Mutating an antibody Fv against a HicA family toxin

The starting design is an antibody Fv that sits across a helix of its target and the loops beside it. The target is an addiction module toxin of the HicA family, from the Terrabacteria group. All structures and binding outcomes here come from computation, and none is measured.

Target sequence: MAQRPKRATGRQLVRALERLGWRVDRTKGSHHIMRHPEFRRTTLSIPVHGNQALPIGTLMNILKDAQVDVERFNELV

Starting design: VH: QVQLVESGGGVVQPGRSLRLSCAASGFTISKYPMHWIRQSPGKGLEWVAIIFHFGGYSYYADSVKGRFTISRDNSKNTLYLQMNSLRAEDTAVYYCAKAQGDRRYYFGGTDVWGQGTTVTVSS VL: DIQMTQSPSTLSTSVGDRVTITCRASQSIGSELAWYQQKPGKAPKLLIYKASNLESGVPSRFSGSGSGTEFTLTISSLQPDDFATYYCQQNYFDFTFGQGTKLEIK

The two are predicted to dock like this:
Amino acid sequence: MAQRPKRATGRQLVRALERLGWRVDRTKGSHHIMRHPEFRRTTLSIPVHGNQALPIGTLMNILKDAQVDVERFNELV
Amino acid sequence: QVQLVESGGGVVQPGRSLRLSCAASGFTISKYPMHWIRQSPGKGLEWVAIIFHFGGYSYYADSVKGRFTISRDNSKNTLYLQMNSLRAEDTAVYYCAKAQGDRRYYFGGTDVWGQGTTVTVSS
Amino acid sequence: DIQMTQSPSTLSTSVGDRVTITCRASQSIGSELAWYQQKPGKAPKLLIYKASNLESGVPSRFSGSGSGTEFTLTISSLQPDDFATYYCQQNYFDFTFGQGTKLEIK
Repeated sequence: MAQRPKRATGRQLVRALERLGWRVDRTKGSHHIMRHPEFRRTTLSIPVHGNQALPIGTLMNILKDAQVDVERFNELV
Repeated sequence: QVQLVESGGGVVQPGRSLRLSCAASGFTISKYPMHWIRQSPGKGLEWVAIIFHFGGYSYYADSVKGRFTISRDNSKNTLYLQMNSLRAEDTAVYYCAKAQGDRRYYFGGTDVWGQGTTVTVSS
Repeated sequence: DIQMTQSPSTLSTSVGDRVTITCRASQSIGSELAWYQQKPGKAPKLLIYKASNLESGVPSRFSGSGSGTEFTLTISSLQPDDFATYYCQQNYFDFTFGQGTKLEIK
């Protein structure tokens, strides 16, 4: 049964991705640009806007690009 | 060009099932989030379900959770809605719709809608 | 879930008028709001996405504004083709619609 992703801020998502080996490479405006040593051709751009949770479409697209399933994400938030 | 065509609506008794189909042409449904949305005279537009373009993730409005299942067949470029345990309040025109979700981290509105198929649930 | 409330429910107006329709969210949705136009017997048509972006092919007399909990659709000079029902929808989480605003000839 498919779980809904937990609502999460950009900062919470950055922290979850760091636990999976992603690192912040740089910041561009409100976005944290992340890279992973094993996914060298992929960069993630994470909007970080204080306490505002990410829109579900934005969250789901980032999880897709990071190759993180929703169940794993929910464990890390 | 880009088109969605729903089918499978009809008149059924409460407790029965229907399966709706939505045939897409001019784009590949597996590349976009897809929705079912319904409309009734009393309630206006009501979102029913979404299926995401990856992982098979699907979510439902509370009013249909456990009774309805959204799915797709990528080889037929077709979206489905399996509707079980139908109730009078499920009476509506059912639309399928394509999300604008192909830009990175962008998830706008629903830019392509079908013409709708009518479901009537009455004794 | 996030409730969307439109006002007014019905608006009687004349060709050439400036029209403003308001949509309020029960909690902040950032800019994750779309506006749709629907004519009788037709599916809704996307007008505005992400609060203020005009969809391709939509006349420039339509505009959207707002963020957070309060949003506005504006038609700068109403045309005969604009008499329709207008809906807002949030796509922040639950994709809920407003109840609609019917625009009628005065």

Binder residues are marked HC (heavy chain) or LC (light chain), and unmarked residues belong to the target. Numbering runs sequentially along each chain.

In CDR-H2, HC Phe52, HC Phe54, HC Tyr57 and HC Tyr59 gather around Met60 on the target helix, while HC His53 hydrogen-bonds to Asn61. CDR-L3 lies along the stretch from Ala53 to Ile56, where a loop enters that helix, and also reaches Arg4 and Arg7 near the target's N terminus. CDR-H3 and CDR-L1 add further contacts.

Round 1 puts tryptophan in place of LC Phe93, in CDR-L3, and is predicted to strengthen binding. The phenylalanine lies against Arg4 and Arg7. The tryptophan keeps Arg7, reaches Ile56 and hydrogen-bonds to Arg4 through its backbone. Elsewhere, HC Phe54 gains contact with Leu63 and HC Arg104 loses a hydrogen bond to the Thr43 backbone. The larger ring probably helps by spanning the N-terminal loop and the helix. This variant becomes the running best.

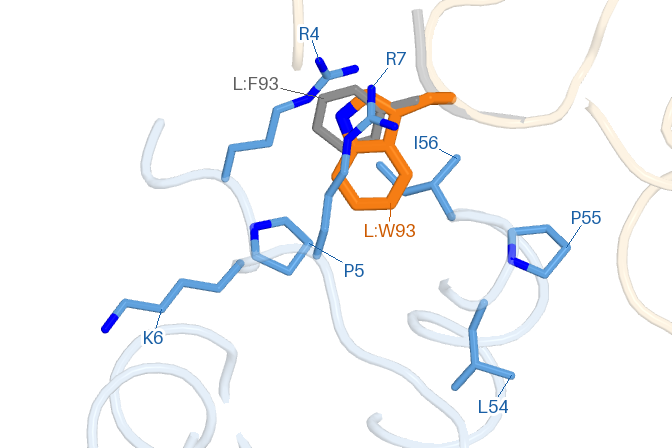
Tryptophan (orange) in place of LC Phe93 (gray), with target residues including Arg4, Arg7 and Ile56 in blue. Only one of the repeated predictions is pictured each time, with dashes for its possible hydrogen bonds; the text counts only contacts that most of the models share.

Round 2 combines arginine in place of HC Tyr57 with aspartate in place of LC Asn91, and comes out far behind in the prediction. The arginine stays against Met60 and Val70 and forms a salt bridge with Glu71, but loses the tyrosine's hydrogen bond to the Val70 backbone. The aspartate, like the asparagine, only grazes Ile56. Either the lost tyrosine or a new charge near a nonpolar surface could be responsible, and neither mutation is kept.

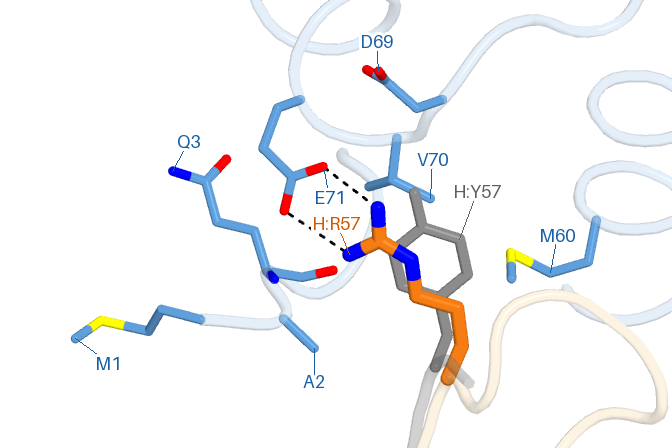
Arginine in place of HC Tyr57, with target Met60, Val70 and Glu71.

Round 3 tries tryptophan in place of HC Phe52, and predicted binding is about the same. The new ring adds Gly57 to the existing contacts with Ile56 and Met60, while HC Tyr59 loses its hydrogen bond to the Gln3 backbone. Gain and loss may cancel, and the phenylalanine stays.

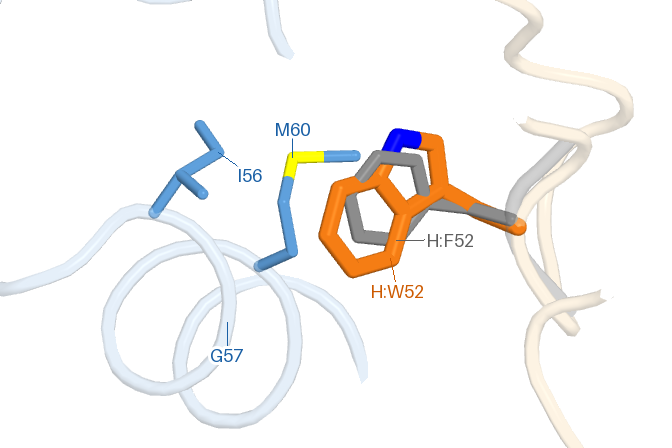
Tryptophan in place of HC Phe52, with target Ile56, Gly57 and Met60.

In round 4, leucine in place of LC Glu32, in CDR-L1, is computed to be strongly unfavorable. Both side chains rest on Pro55, but nearby LC Tyr92 loses its packing against Ala53 and LC Trp93 its backbone hydrogen bond to Arg4. The glutamate, which is retained, may help hold CDR-L3 in position.

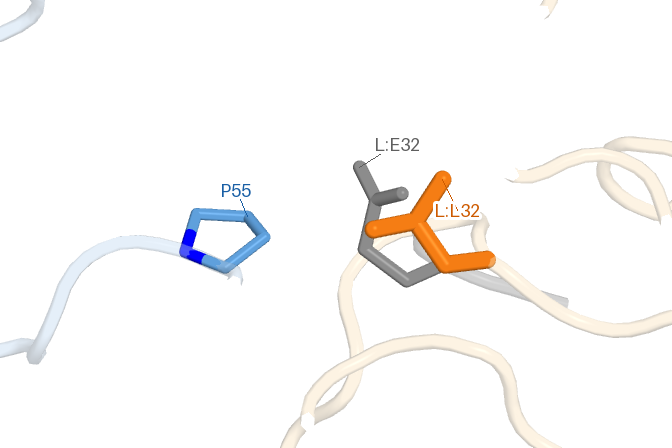
Leucine in place of LC Glu32, with target Pro55.

Round 5 pairs tyrosine in place of HC His53 with phenylalanine in place of LC Tyr92, and comes out level with the running best in silico. HC Tyr53 reproduces the histidine's hydrogen bond to Asn61 and its packing against Lys64. LC Phe92, lacking a hydroxyl, gives up hydrogen bonds to Gln52 and the Ala53 backbone, but covers Ala53, Leu54 and Pro55 and keeps the main-chain bond to Ile56. The pair is set aside.

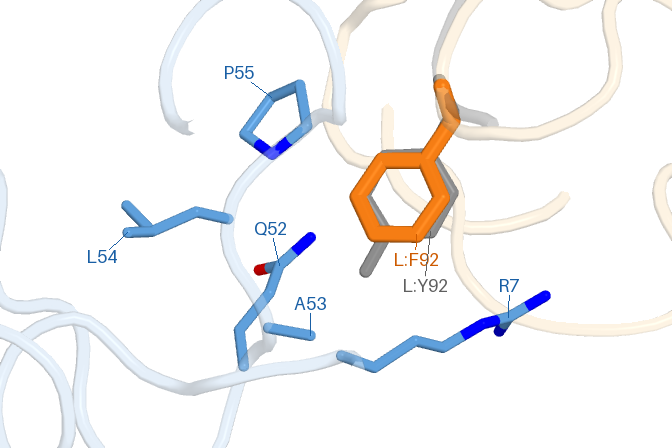
Phenylalanine in place of LC Tyr92, with target Gln52, Ala53, Leu54 and Pro55.

Round 6, with proline in place of HC Tyr57, gives a poorer predicted binder. Proline still touches Met60 but loses both the packing against Val70 and the hydrogen bond to its backbone. Its short ring cannot donate such a bond and may also constrain CDR-H2. The tyrosine remains.

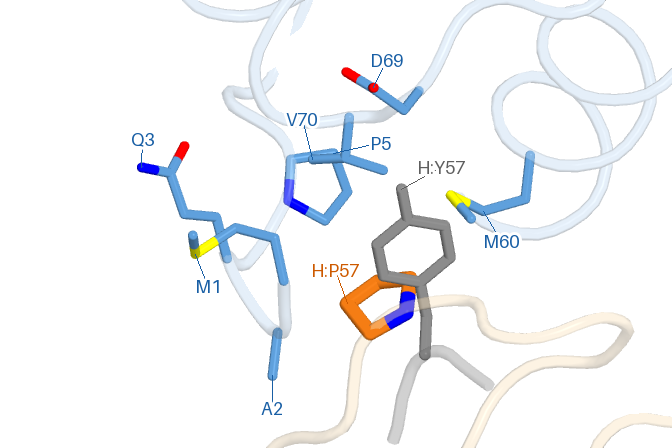
Proline in place of HC Tyr57, with target Met60, Asp69 and Val70.

Round 7 introduces leucine in place of HC Tyr59 and tyrosine in place of LC Phe95, and underperforms in silico. The leucine keeps Arg4 and Ile56 but loses Pro5 and Gln3, including the hydrogen bond to the Gln3 backbone. Either ring at LC position 95 meets Ile56. Arg4 also loses its bond to LC Trp93 and now lies near the similarly charged HC Lys65. A looser hold on the N-terminal loop is a plausible cause, though the two mutations are not separated. Both are dropped.

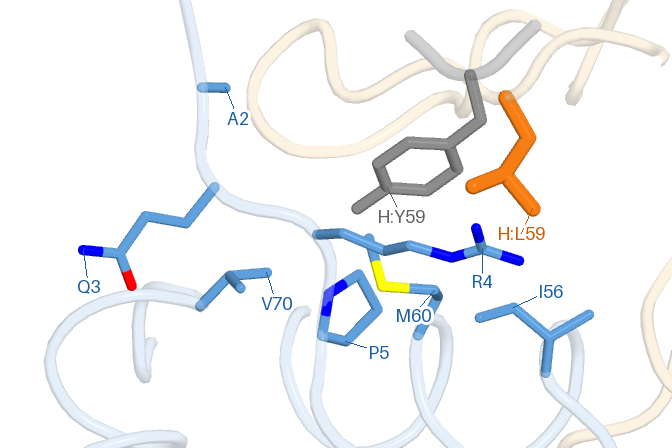
Leucine in place of HC Tyr59, with target Gln3, Arg4, Pro5 and Ile56.

Round 8 combines tyrosine in place of HC His53 with phenylalanine in place of LC Asp94, and comes out ahead in the prediction. HC Tyr53 again preserves the contacts with Asn61 and Lys64. Where the aspartate only brushes Arg4, LC Phe94 lies against both Arg4 and Ile56. The backbone hydrogen bond to Arg4 passes from LC Trp93 to the framework residue HC Tyr60, and LC Trp93 reaches Leu59. Added nonpolar burial is an attractive explanation, but the result belongs to the pair. Both mutations join LC Trp93 in the running best.

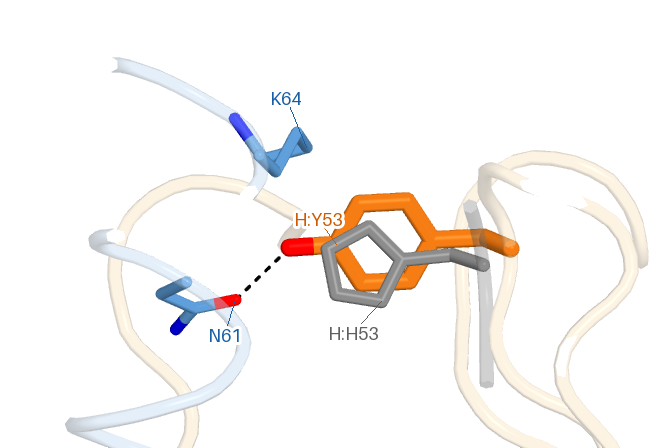
Tyrosine in place of HC His53, with target Asn61 and Lys64.

Round 9 puts isoleucine in place of HC Phe107, in CDR-H3, and is computed to be neutral. In this background neither side chain makes a lasting contact with the target, which probably explains the indifference. The running best is unchanged.

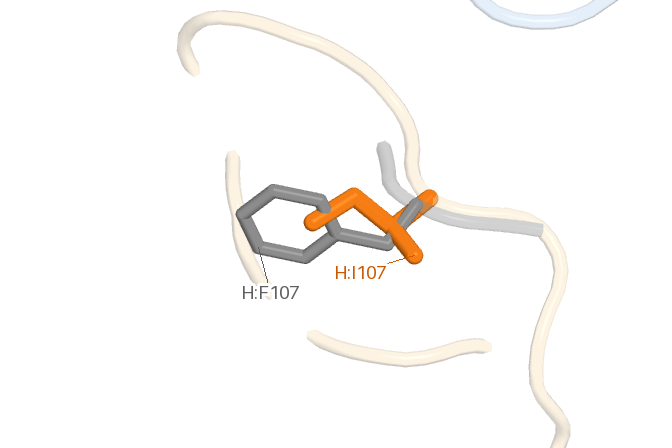
Isoleucine in place of HC Phe107, with no target residue near enough to draw.

Round 10 tests tryptophan in place of HC Phe52 together with phenylalanine in place of LC Tyr92, and predicted binding hardly moves. Either ring at HC position 52 meets Met60, while LC Phe92 trades the hydrogen bond to Ala53 for contact with Leu54. Neither is adopted.

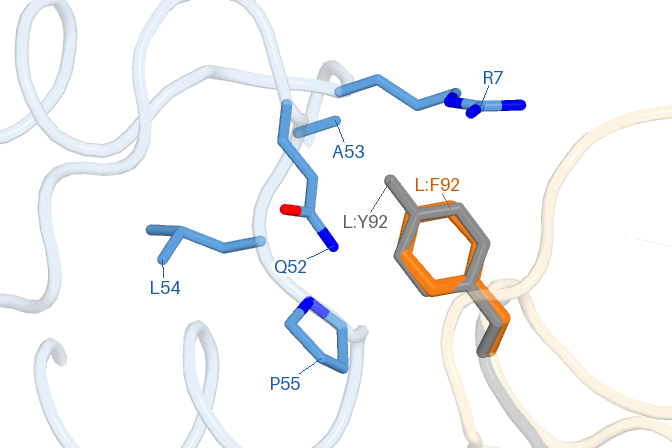
Phenylalanine in place of LC Tyr92, beside target Ala53, Leu54 and Pro55.

In round 11, arginine in place of HC Tyr57 and glutamate in place of LC Tyr92 are predicted to weaken binding greatly. The arginine only skims Met60, Asp69 and Val70, where the tyrosine packs and hydrogen-bonds. The glutamate keeps the main-chain bond to Ile56 and gains a salt bridge with Arg7, but abandons Ala53 and Pro55. A new ion pair apparently cannot repay the loss of two well-seated rings, and both tyrosines stay.

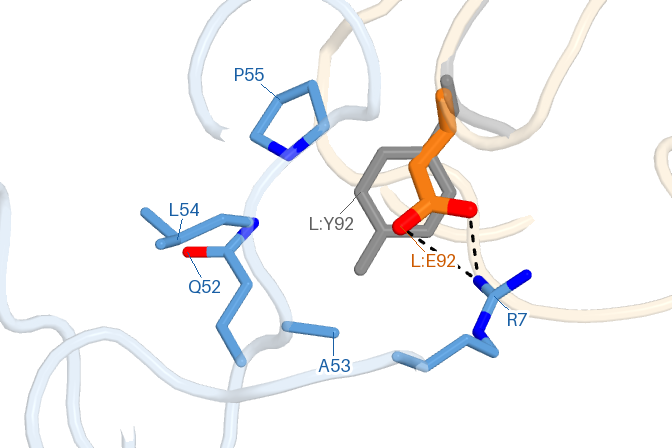
Glutamate in place of LC Tyr92, with target Arg7, Ala53 and Pro55.

Round 12 places proline in place of LC Trp93 and yields a far poorer predicted binder. The tryptophan by now touches Pro5, Lys6, Arg7, Ile56 and Leu59. The proline variant cannot be positioned reliably on the target, so its contacts are unknown. Removing the large ring and restricting the CDR-L3 backbone could both contribute, and the mutation is discarded.

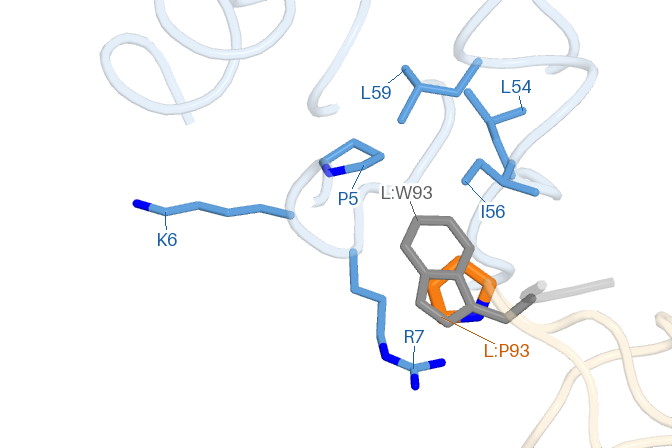
Proline in place of LC Trp93, with target Pro5, Lys6, Arg7, Ile56 and Leu59.

Round 13 joins tryptophan in place of HC Phe52 with asparagine in place of LC Ser31, and performs about as well as the running best in silico. The tryptophan simply inherits the Met60 contact, and neither residue at the CDR-L1 position engages the target consistently. Nothing is carried forward.

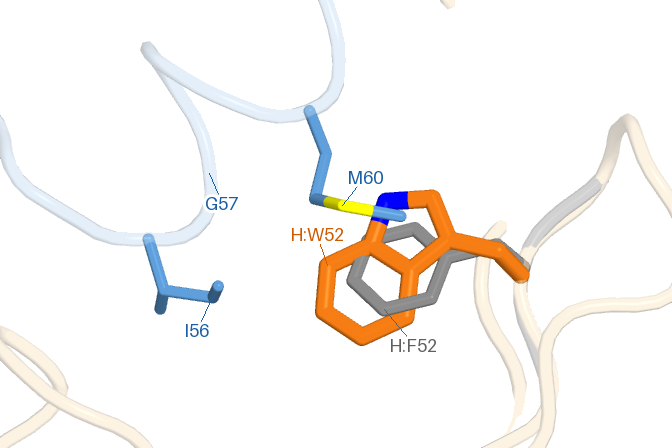
Tryptophan in place of HC Phe52, beside target Ile56, Gly57 and Met60.

Round 14 tests phenylalanine in place of LC Tyr92 alone, and the prediction is essentially unchanged. The hydrogen bond to Ala53 again gives way to contact with Leu54, while the other packing and the main-chain bond persist. The hydroxyl therefore seems dispensable, although the running best keeps it.

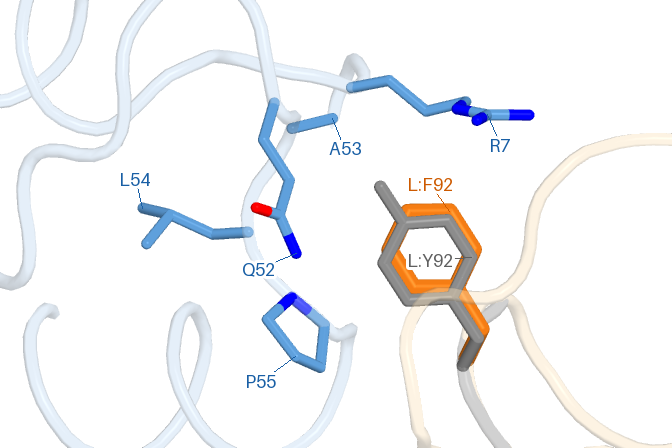
Phenylalanine in place of LC Tyr92, with target Arg7 and Gln52 through Pro55.

Round 15 tests tryptophan in place of HC Phe52 alone, and is computed to be neutral. Both rings lie against Met60, suggesting that the extra bulk is tolerated but finds little more to cover. The phenylalanine is retained.

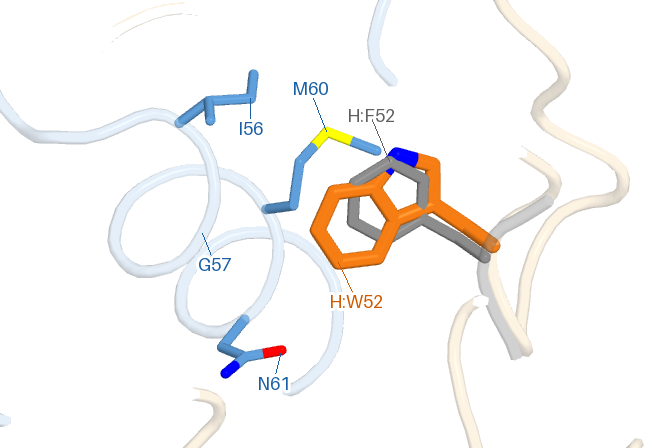
Tryptophan in place of HC Phe52, with target Ile56, Gly57, Met60 and Asn61.

Round 16 combines phenylalanine in place of HC Tyr57 with aspartate in place of LC Phe94, and underperforms by a wide margin in silico. HC Phe57 keeps Met60 and Val70 and gains Ala2 through Pro5, but cannot hydrogen-bond to the Val70 backbone. The aspartate exchanges packing against Arg4 and Ile56 for a salt bridge with Arg4. Among other shifts, HC Phe54 leaves Met60 and HC Tyr59 loses its bond to Gln3. Either mutation could account for the decline, and neither is kept.

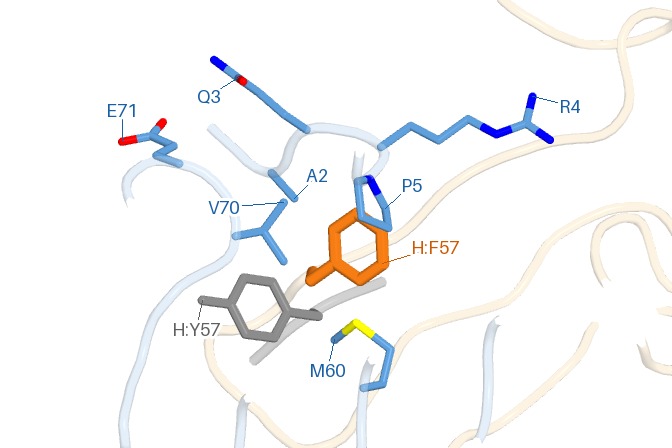
Phenylalanine in place of HC Tyr57, with target Ala2 through Pro5, Met60 and Val70.

Round 17 puts glutamate in place of HC Tyr105, in CDR-H3, and comes out about even in the prediction. The tyrosine has no persistent target contact in the running best, and the glutamate merely brushes Asn61, so little seems to be at stake. The mutation is not adopted.

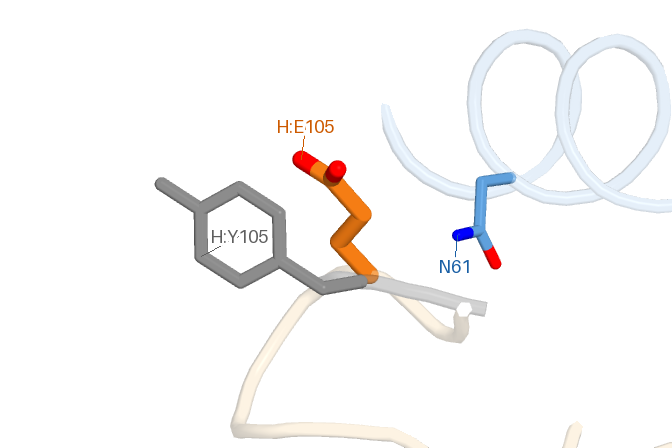
Glutamate in place of HC Tyr105, with target Asn61.

The overall best is the design from round 8, carrying HC Tyr53, LC Trp93 and LC Phe94. It is a far better predicted binder than the starting design, and its interface is modelled with confidence.

Final design: VH: QVQLVESGGGVVQPGRSLRLSCAASGFTISKYPMHWIRQSPGKGLEWVAIIFYFGGYSYYADSVKGRFTISRDNSKNTLYLQMNSLRAEDTAVYYCAKAQGDRRYYFGGTDVWGQGTTVTVSS VL: DIQMTQSPSTLSTSVGDRVTITCRASQSIGSELAWYQQKPGKAPKLLIYKASNLESGVPSRFSGSGSGTEFTLTISSLQPDDFATYYCQQNYWFFTFGQGTKLEIK

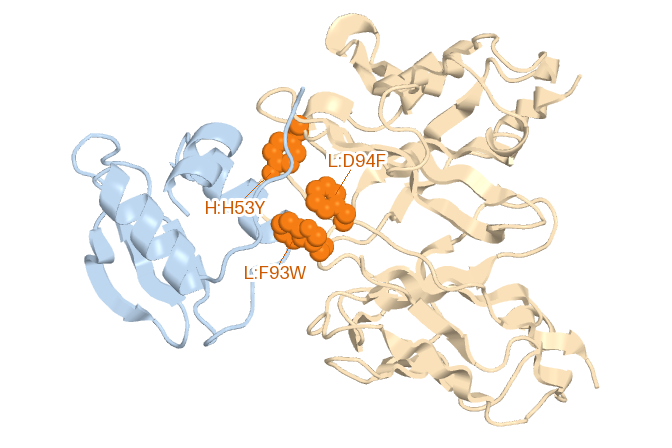
The whole final complex, with the target pale blue, the binder pale orange and the side chains that differ from the start as orange spheres.

For this target, the predictions favor aromatic side chains from CDR-L3 and CDR-H2 covering Ile56, Met60 and the N-terminal loop. In CDR-L3, that means tryptophan at LC 93 to bridge loop and helix, and either tyrosine or phenylalanine at LC 92 over Ala53 and Pro55. Phenylalanine at LC 94, against Arg4 and Ile56, is favored in combination with HC Tyr53. In CDR-H2, the preferred designs keep tyrosines at HC 57 and HC 59, which both pack and hydrogen-bond to the target backbone. HC 52 accepts phenylalanine or tryptophan against Met60, and either histidine or tyrosine at HC 53 can bond to Asn61.

The predictions argue against proline at HC 57 or LC 93, and against leucine in place of LC Glu32. Every variant that trades an interface ring for a salt bridge falls far behind, although each carries two mutations. The changes tried at the edge of the interface, at HC 105, HC 107 and LC 31, bring no predicted gain.